# Side-chain swaps in a minibinder against CheZ

The target is chemotaxis protein CheZ from a Chloroflexota bacterium.

Target sequence: MNTDERSHVISQTFKSTEPGDLKDQLRTASDRLMATLDELVELETAKRSIPPGSEEFVHLAKRIEGLAQAALIHTQRQAELAEDTHQVAGTAAEVGQTIEEIPARAMEIILSEWRAAERQLQAAEPGSPAAMLANADVRRLRDEYRRAQVVAEADTGA

Starting minibinder: NYLYYLIEIFIRLLKLFFSGYISKDEFMEFFKKMEKLFENDDGVDFKEVFSDVVEDIKEIIKKQ

Structure prediction before any mutation:
């Protein structure tokens, strides 16, 4: 078996673990969720015009339940890809075209809030709602700080 | 339960948005769709649920 054939086999058997490929997979999962939610909205709207208890109403209700389960699968896939991206890149929180139409906040303010969130996490009972929210804040503010740092470096260079 | 599926989907979208893995524009599209789906359930005010979560996060940040 030659090098060319091994290259072909490698590309067929690998799941992507590169940050760029994970970002593309996350976008694909988001697009699928978007489409599933669109179909859910259409079917819920259509169901409103159908007499309750009819066969057509029952068929739509079963389709709607199936689509809700598919949407959950897509959100679970998004969450898996987000976690994989975080662990592989260590700090890659920038999802593709995250054009923050909002101006970046001053890094000093972001850092102050990040330290406050870490104190809240440390004070919270493990497994509590407060600990869950504080942990989400720590991750969000860390990622926000990194984005603001990239923007600040670009601005000083331009 | 269909309602709890919708709530779980929304919580996961919020986590992705706050973690920076989906954009603000993308989240707002999801938000609009979720709002329409919750409107079919008289037992839950979607905007109140969203507002409560956001206010809880703001309160945690304000307490240093």
């Amino acid at each position: 078996m030659n090098t060319d054939e091994r290259s072909h086999v490698i590309s067929q058997t690998f799941k992507s673990t590169e940050p760029g490929d994970l970002k593309d997979q996350l976008r694909t999962a988001s697009d699928r969720l978007m489409a599933t939610l669109d179909e859910l909205v259409e079917l819920e709207t259509a169901k409103r015009s159908i007499p309750p208890g009819s066969e057509e109403f029952v068929h739509l209700a079963k389709r709607i339940e199936g689509l809700a389960q598919a949407a959950l699968i897509h959100t679970q896939r998004q969450a898996e890809l987000a976690e994989d991206t975080h662990q592989v890149a260590g700090t890659a929180a920038e999802v593709g075209q995250t054009i923050e139409e909002i101006p970046a906040r001053a890094m000093e303010i972001i850092l102050s809030e990040w330290r406050a969130a870490e104190r809240q996490l440390q004070a919270a009972e493990p497994g509590s709602p407060a600990a869950m929210l504080a942990n989400a804040d720590v991750r969000r503010l860390r990622d926000e700080y990194r984005r603001a740092q990239v923007v600040a470096e670009a601005d000083t260079g331009a | 339960n269909y309602l709890y599926y919708l709530i779980e989907i929304f919580i996961r979208l919020l986590k992705l948005f706050f973690s920076g893995y989906i954009s603000k524009d993308e989240f707002m599209e999801f938000f609009k769709k979720m709002e329409k789906l919750f409107e079919n359930d008289d037992g839950v005010d979607f905007k109140e649920v969203f507002s409560d979560v956001v206010e809880d996060i703001k309160e945690i940040i304000k307490k240093q």

All structures and outcomes here are model predictions, and none has been checked by experiment.

## 1. L16Q and F30Y

Binder L16, on helix 1, touches target Q78, while F30, on helix 2, lies against target S30, L33, M34 and L37. With both swaps, predicted binding is about unchanged, and the starting design remains the running best.

Q16 hydrogen-bonds to target Q78 and touches A79. Y30 keeps the ring's contacts and adds hydrogen bonds to S30 and Q78. However, the pose shifts, and binder L13 and Y21 lose target L33 and T85, respectively, which may cancel the gains.

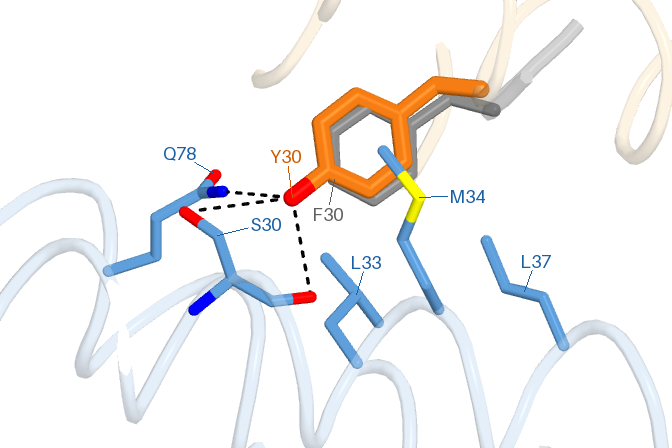
F30Y near target S30, L33, M34, L37 and Q78, with the old side chain gray, the new one orange and the target blue. Throughout, dashed lines are the polar contacts of just the one model drawn; a bond that most other predictions lack is treated as absent in the text.

## 2. K24I and I61L

Neither binder K24 (helix 2) nor I61 (helix 3) holds a steady contact with the target. The pair is predicted to impair binding severely and is dropped.

The model cannot place this candidate reliably. An effect on the binder's own fold is possible, but the contacts offer no explanation.

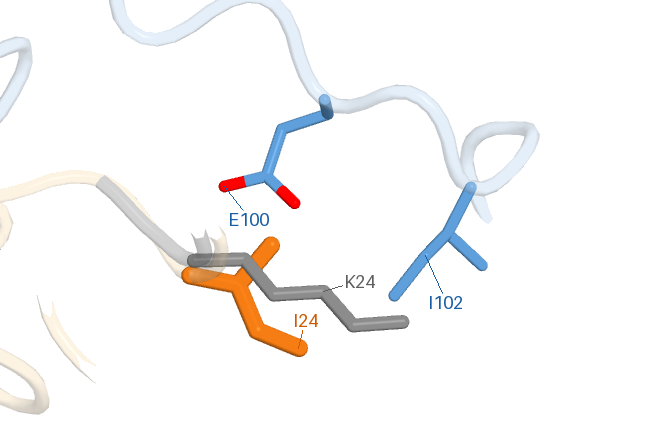
K24I overlaid on the earlier pose, with target E100 and I102.

## 3. I9L, F30T and K33L

Binder I9, on helix 1, sits against target A71, L72 and T75. On helix 2, F30 covers the patch around target L33, and K33 touches M34 and L37 and forms a salt bridge with D38. This candidate is expected to be a much weaker binder.

No dependable pose emerges. Reshaping I9, removing the ring and losing the charge could each contribute.

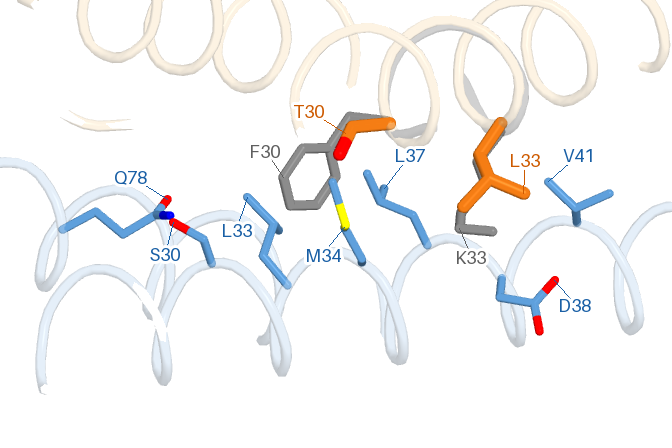
K33L and F30T with target S30, L33, M34, L37, D38, V41 and Q78.

## 4. F30G and I57A

Binder F30 spans target S30, L33, M34 and L37, whereas I57, on helix 3, has no regular target contact. Predicted binding is reduced.

G30 only grazes target M34 and L37, and A57 stays off the interface. Binder Y5 gains a hydrogen bond to target Q69 as the pose moves. Glycine probably leaves the hydrophobic patch uncovered and loosens the helix, though I57A may also weaken the fold.

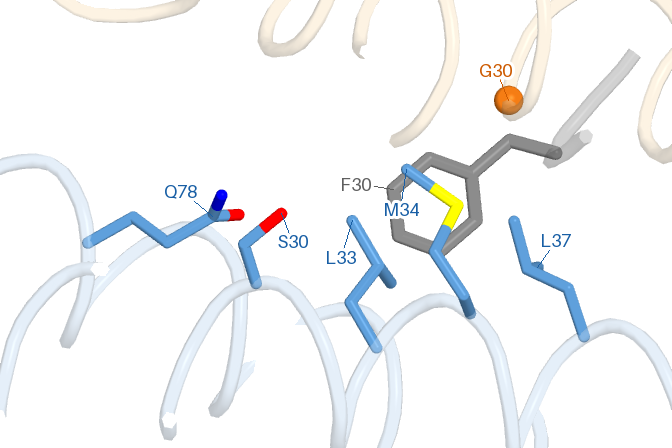
F30G with target S30, L33, M34, L37 and Q78.

## 5. Y21M and I22Y

Both swaps fall in the loop after helix 1. Binder Y21 rests on target L26, A82, T85 and H86, and I22 brushes S30 and Q78. The result is expected to be a weaker binder.

M21 retains only target L26 and A82, while Y22 hydrogen-bonds to Q78. Binder Y5 gains target E65, but I9 loses T75 and L13 loses L33. The new bond apparently does not make up for the lost packing.

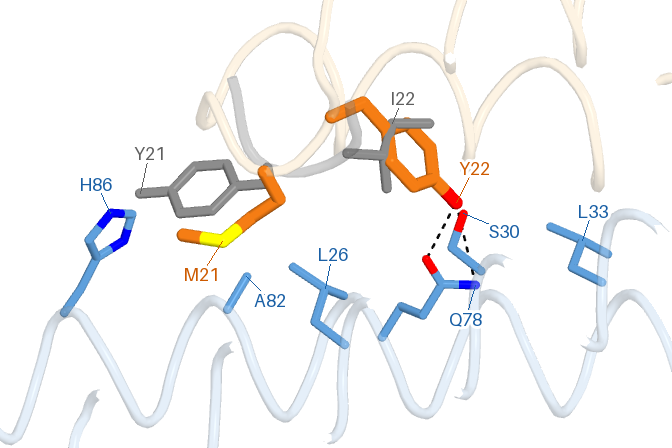
Y21M and I22Y with target L26, S30, L33, Q78, A82 and H86.

## 6. I9T, R12E and K24L

On helix 1, binder I9 touches target A71, L72 and T75, and R12 also meets T75. K24 has no lasting target partner. Predicted binding falls sharply.

The binder's placement becomes uncertain. Threonine offers less hydrophobic surface than isoleucine and R12E reverses a charge, but no single swap can be blamed.

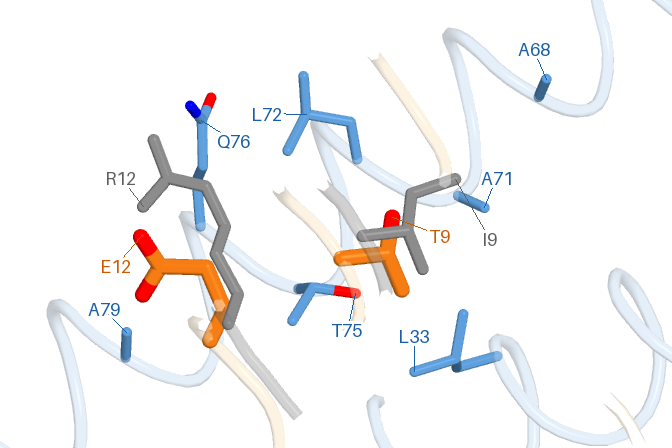
I9T and R12E with target L33, A68, A71, L72, T75, Q76 and A79.

## 7. R12I and F30Y

Binder R12 leans on target T75, and F30 on the patch from S30 to L37. These swaps leave predicted binding essentially level, so the starting design stays.

I12 keeps T75, and Y30 again hydrogen-bonds to target S30 and Q78. Binder N1 and Y5 reach target E65, and E8 pairs with R115, while I9, L13 and Y21 each give up some packing. Tyrosine seems tolerated at position 30, probably because it preserves the ring.

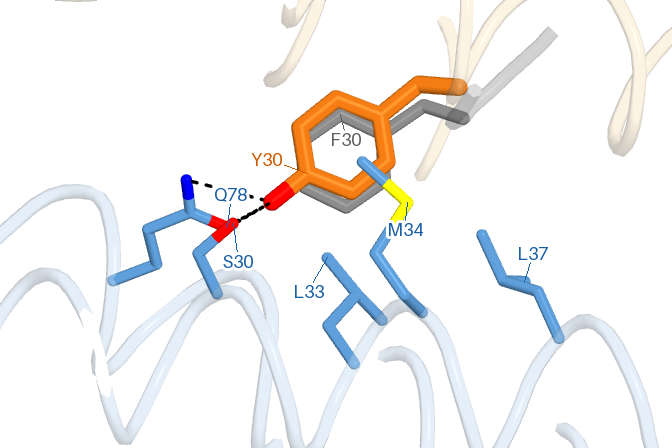
F30Y with target S30, L33, M34, L37 and Q78.

## 8. Y21K, E29R and N40L

Binder Y21 contacts target L26, A82, T85 and H86. On helix 2, E29 touches target M34, and N40 touches E44 and hydrogen-bonds to R48. Predicted binding is improved, and all three swaps enter the running best.

K21 keeps only A82, R29 skims M34, and L40 lies along E44 and R48. Binder L13 and K33 lose packing against target L33 and D38, respectively. Leucine may suit the nonpolar stems of E44 and R48, and the added positive charge may suit this acidic target, but the credit cannot be divided.

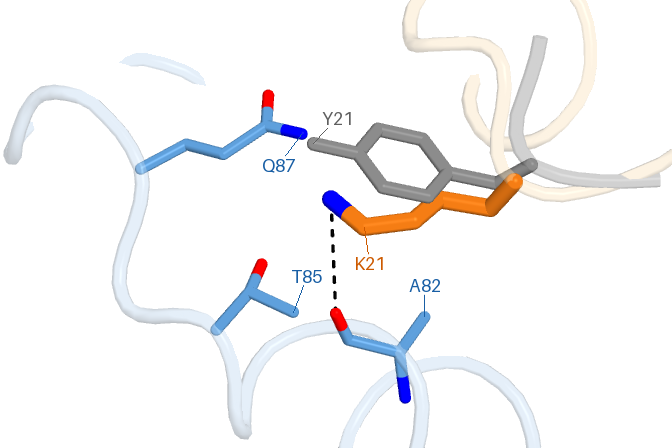
Y21K with target A82, T85 and Q87.

## 9. F18A and M34I

In the running best, binder F18 (helix 1) has no steady target contact, and M34 (helix 2) rests against target L37. The swaps are predicted to impair binding and are not kept.

A18 makes no regular contact and I34 hardly reaches L37, although binder L13 regains target L33. Branched isoleucine may fit less well than flexible methionine, or losing the F18 ring may unsettle the binder.

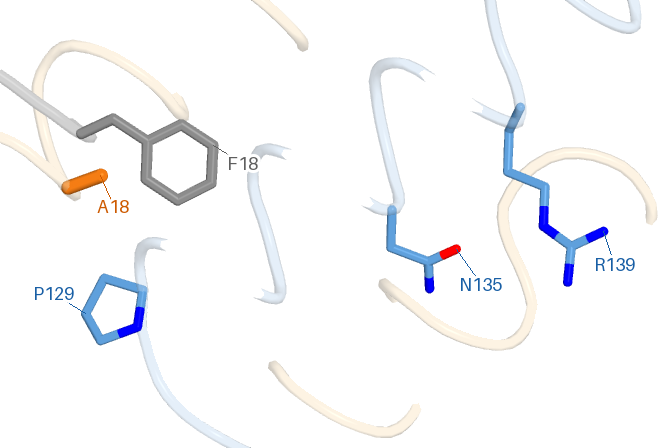
F18A with target P129, N135 and R139.

## 10. I9S and L16Q

Along helix 1, binder I9 meets target A71, L72 and T75, and L16 meets Q78 and A79. A much weaker binder is expected.

The model finds no trustworthy arrangement. Since L16Q was tolerated in candidate 1, suspicion falls on small, polar serine at a largely nonpolar site.

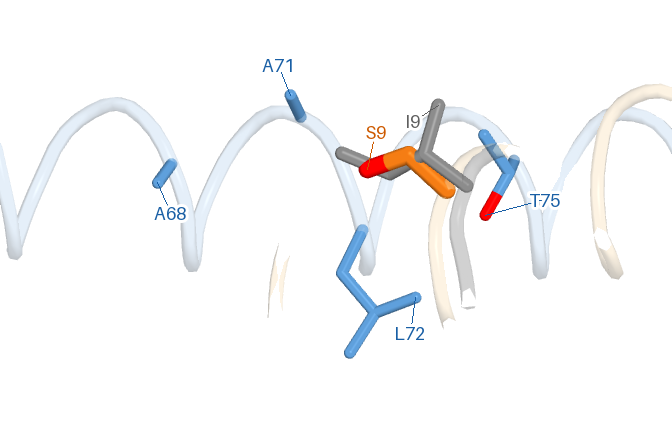
I9S overlaid on the earlier pose, with target A68, A71, L72 and T75.

## 11. I9S, F30L and L40M

Binder I9 sits by target L72, F30 by L33 and L37, and L40 along E44 and R48. Together the swaps greatly reduce predicted binding.

No pose is well supported. Shrinking both I9 and F30 plausibly weakens the hydrophobic grip of helices 1 and 2 at once, and the effect of L40M is unknown.

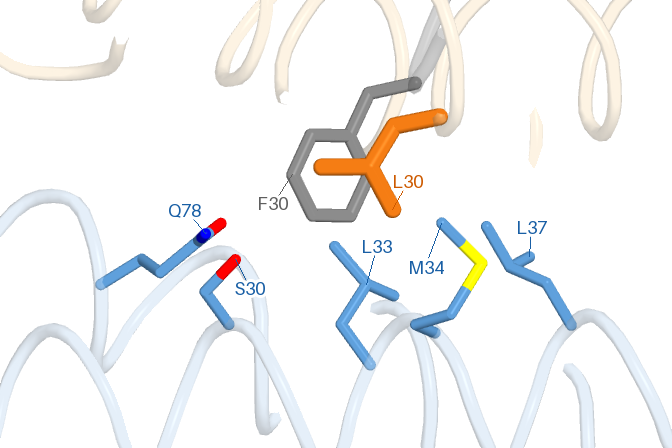
F30L with target S30, L33, M34, L37 and Q78.

## 12. E8R, L40Q and V49L

Binder E8 (helix 1) just reaches target L72, L40 lies along E44 and R48, and V49 (helix 3) has no stable target contact. This set is predicted to impair binding heavily.

R8 touches target L72 and forms a salt bridge with E108. Q40 keeps E44 and hydrogen-bonds to T45 but loses R48, while L49 meets W114. Binder N1 and I7 also gain target E65 and L111 in the shifted pose. Losing R48 may matter, but the contacts hardly explain so large a drop.

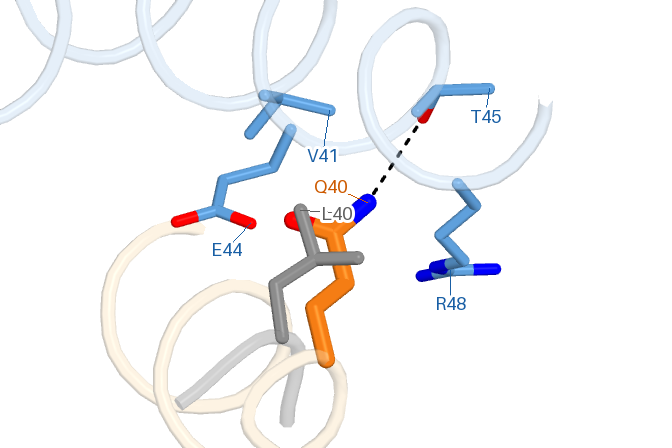
L40Q with target V41, E44, T45 and R48.

## 13. I9S and D56I

Binder I9 contacts target A71, L72 and T75, while D56, on helix 3, has no consistent target partner. Predicted binding is strongly reduced.

Once more the binder cannot be positioned with confidence. I9S is the likelier cause, being common to candidates 10, 11 and 13.

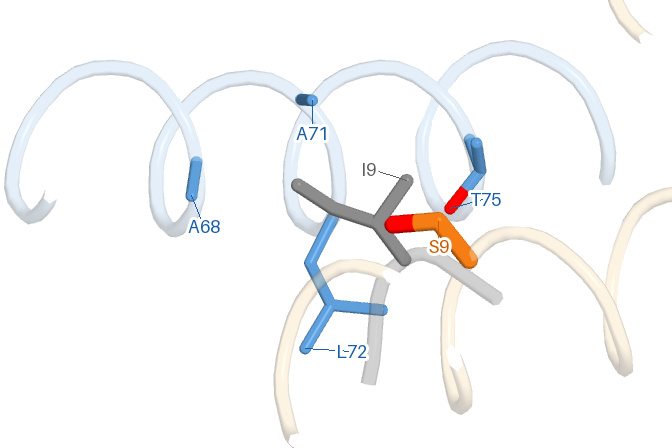
I9S with target A68, A71, L72 and T75.

## 14. L16Q and I22M

Binder L16 touches target Q78 and A79, and loop residue I22 now lacks a steady target contact. This candidate is expected to be a stronger binder and becomes the running best.

Q16 hydrogen-bonds to target Q78 while keeping A79, M22 grazes Q78, and binder K21 leaves A82. An amide seems a good match for the target's glutamine. Still, the same bond came with no net gain in candidate 1, so M22 or the earlier swaps may matter too.

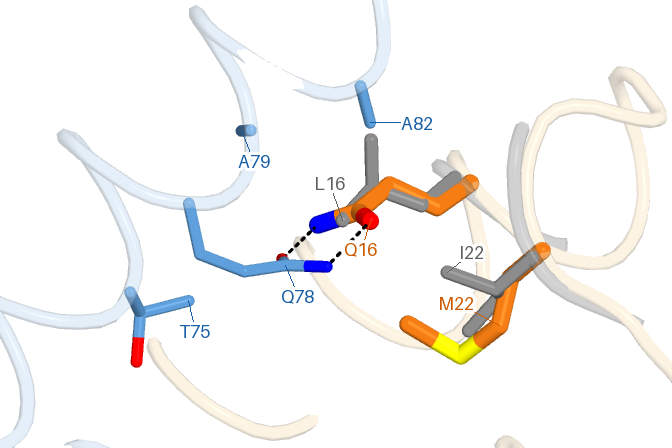
L16Q and I22M with target T75, Q78, A79 and A82.

## 15. R12I and K21Q

Binder R12 now lies across target T75 and Q76, and K21 touches H86 and forms a salt bridge with E83. Predicted binding drops steeply.

The model settles on no reliable pose. R12I was tolerated in candidate 7, which points toward the loss of lysine's charge, although R12 may matter more in this background.

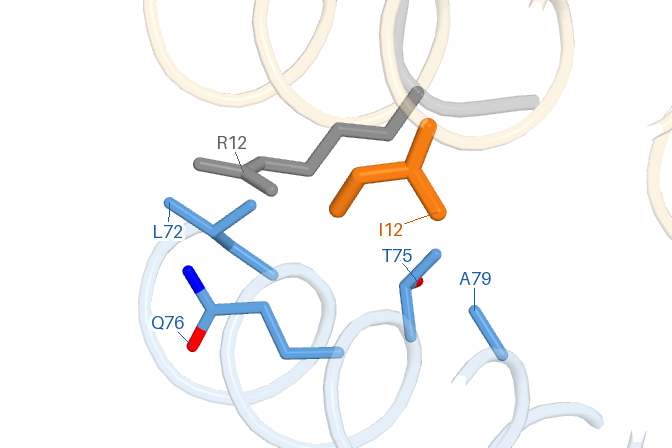
R12I with target L72, T75, Q76 and A79.

## 16. F18Y and D52W

Neither binder F18 nor D52, on helix 3, steadily engages the target. Predicted binding is effectively unchanged, and neither swap is kept.

Y18 brushes target A136, and W52 finds no partner. Both probably sit too far out to add useful surface.

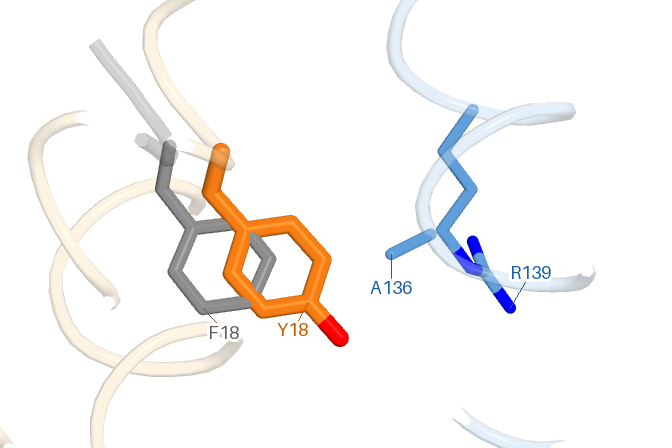
F18Y with target A136 and R139.

## 17. I9S and R12I

Binder I9 covers target A71, L72 and T75, and R12 covers T75 and Q76. The pair is predicted to impair binding.

This time a pose survives, with S9 and I12 touching only T75. Binder Y2, L6 and I11 pick up target E65, A68 and M132, respectively, which may cushion the loss. Serine again appears too small to replace isoleucine.

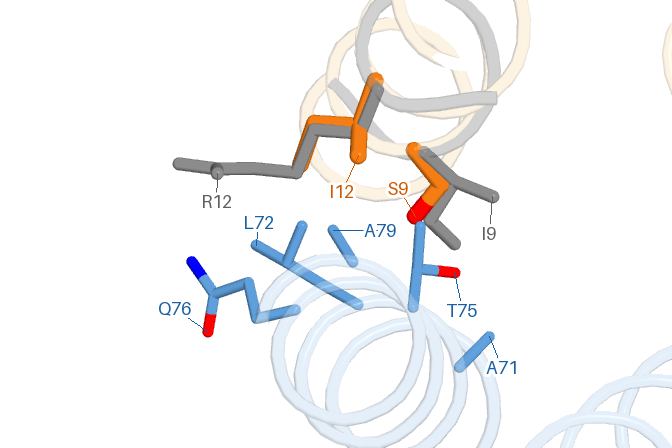
I9S and R12I with target A71, L72, T75, Q76 and A79.

## 18. S19T and D56I

Binder S19, at the end of helix 1, lightly touches target H86, and D56 has no steady target contact. Predicted binding is improved, and both swaps join the running best.

The pose shifts, but T19 still only skims H86 and I56 stays off the interface, so their contacts do not account for the gain. The result does support I9S as the main problem in candidate 13.

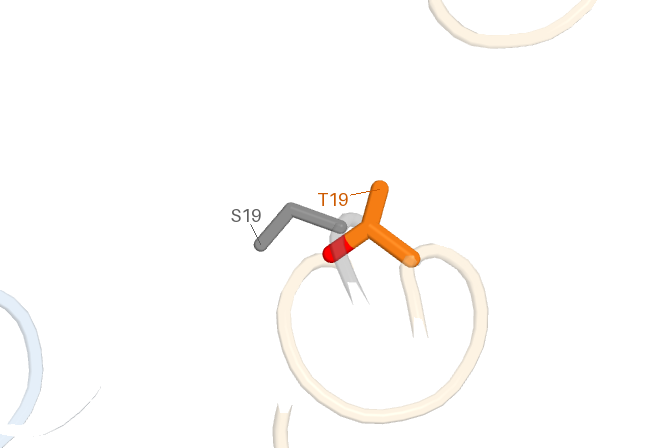
S19T, with no target residue close enough to draw.

## 19. E8Q and E26Q

Binder E8 rests on target L72, and E26, on helix 2, hydrogen-bonds to target S30. Predicted binding stays about the same, so the running best is retained.

Q8 keeps L72, while Q26 only brushes S30. Neither negative charge appears essential.

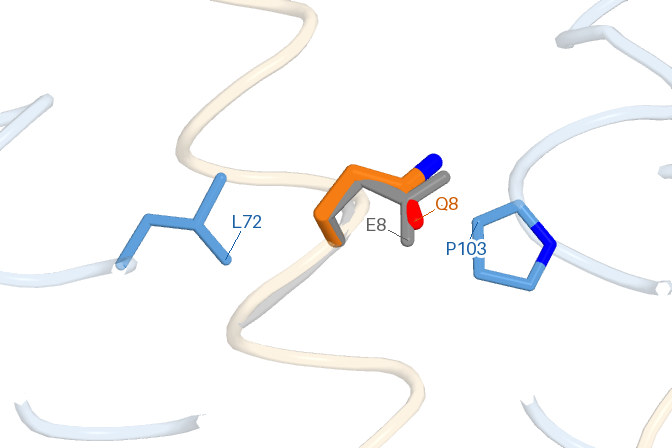
E8Q with target L72 and P103.

## The final design

Candidate 18 is the best overall, carrying L16Q, S19T, Y21K, I22M, E29R, N40L and D56I. It is expected to be a much stronger binder than the start, and its interface is predicted with confidence.

Final sequence: NYLYYLIEIFIRLLKQFFTGKMSKDEFMRFFKKMEKLFELDDGVDFKEVFSDVVEIIKEIIKKQ

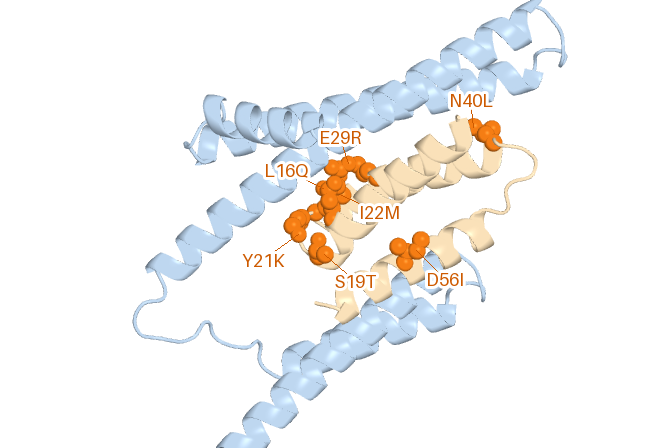
The final complex, with the target pale blue, the binder pale orange and the changed side chains as orange spheres.

## What this target wants

The predictions favor a hydrophobic center on the binder's first two helices. On helix 1, I9 covers target A71, L72 and T75, supported by Y5 on A68, Q69 and L72 and by Y2, which hydrogen-bonds to E44. On helix 2, an aromatic ring at position 30, phenylalanine or tyrosine, covers target L33, M34 and L37, with binder M34 and L37 extending the nonpolar surface. In the final model, binder F27, M28 and F50 also meet target L133, though these positions were never varied.

Around that center, the favored design matches side chains to their neighbors: glutamine at 16 for target Q78, lysine at 21 for E83, and leucine at 40 along E44 and R48. Binder K24, K33 and D42 form salt bridges with target D137, D38 and R48, respectively.

The predictions argue against replacing I9, shrinking F30, or removing the charge at K21 or K24, although every such swap came with others. They also give little reason to chase extra hydrogen bonds or salt bridges at the expense of existing packing.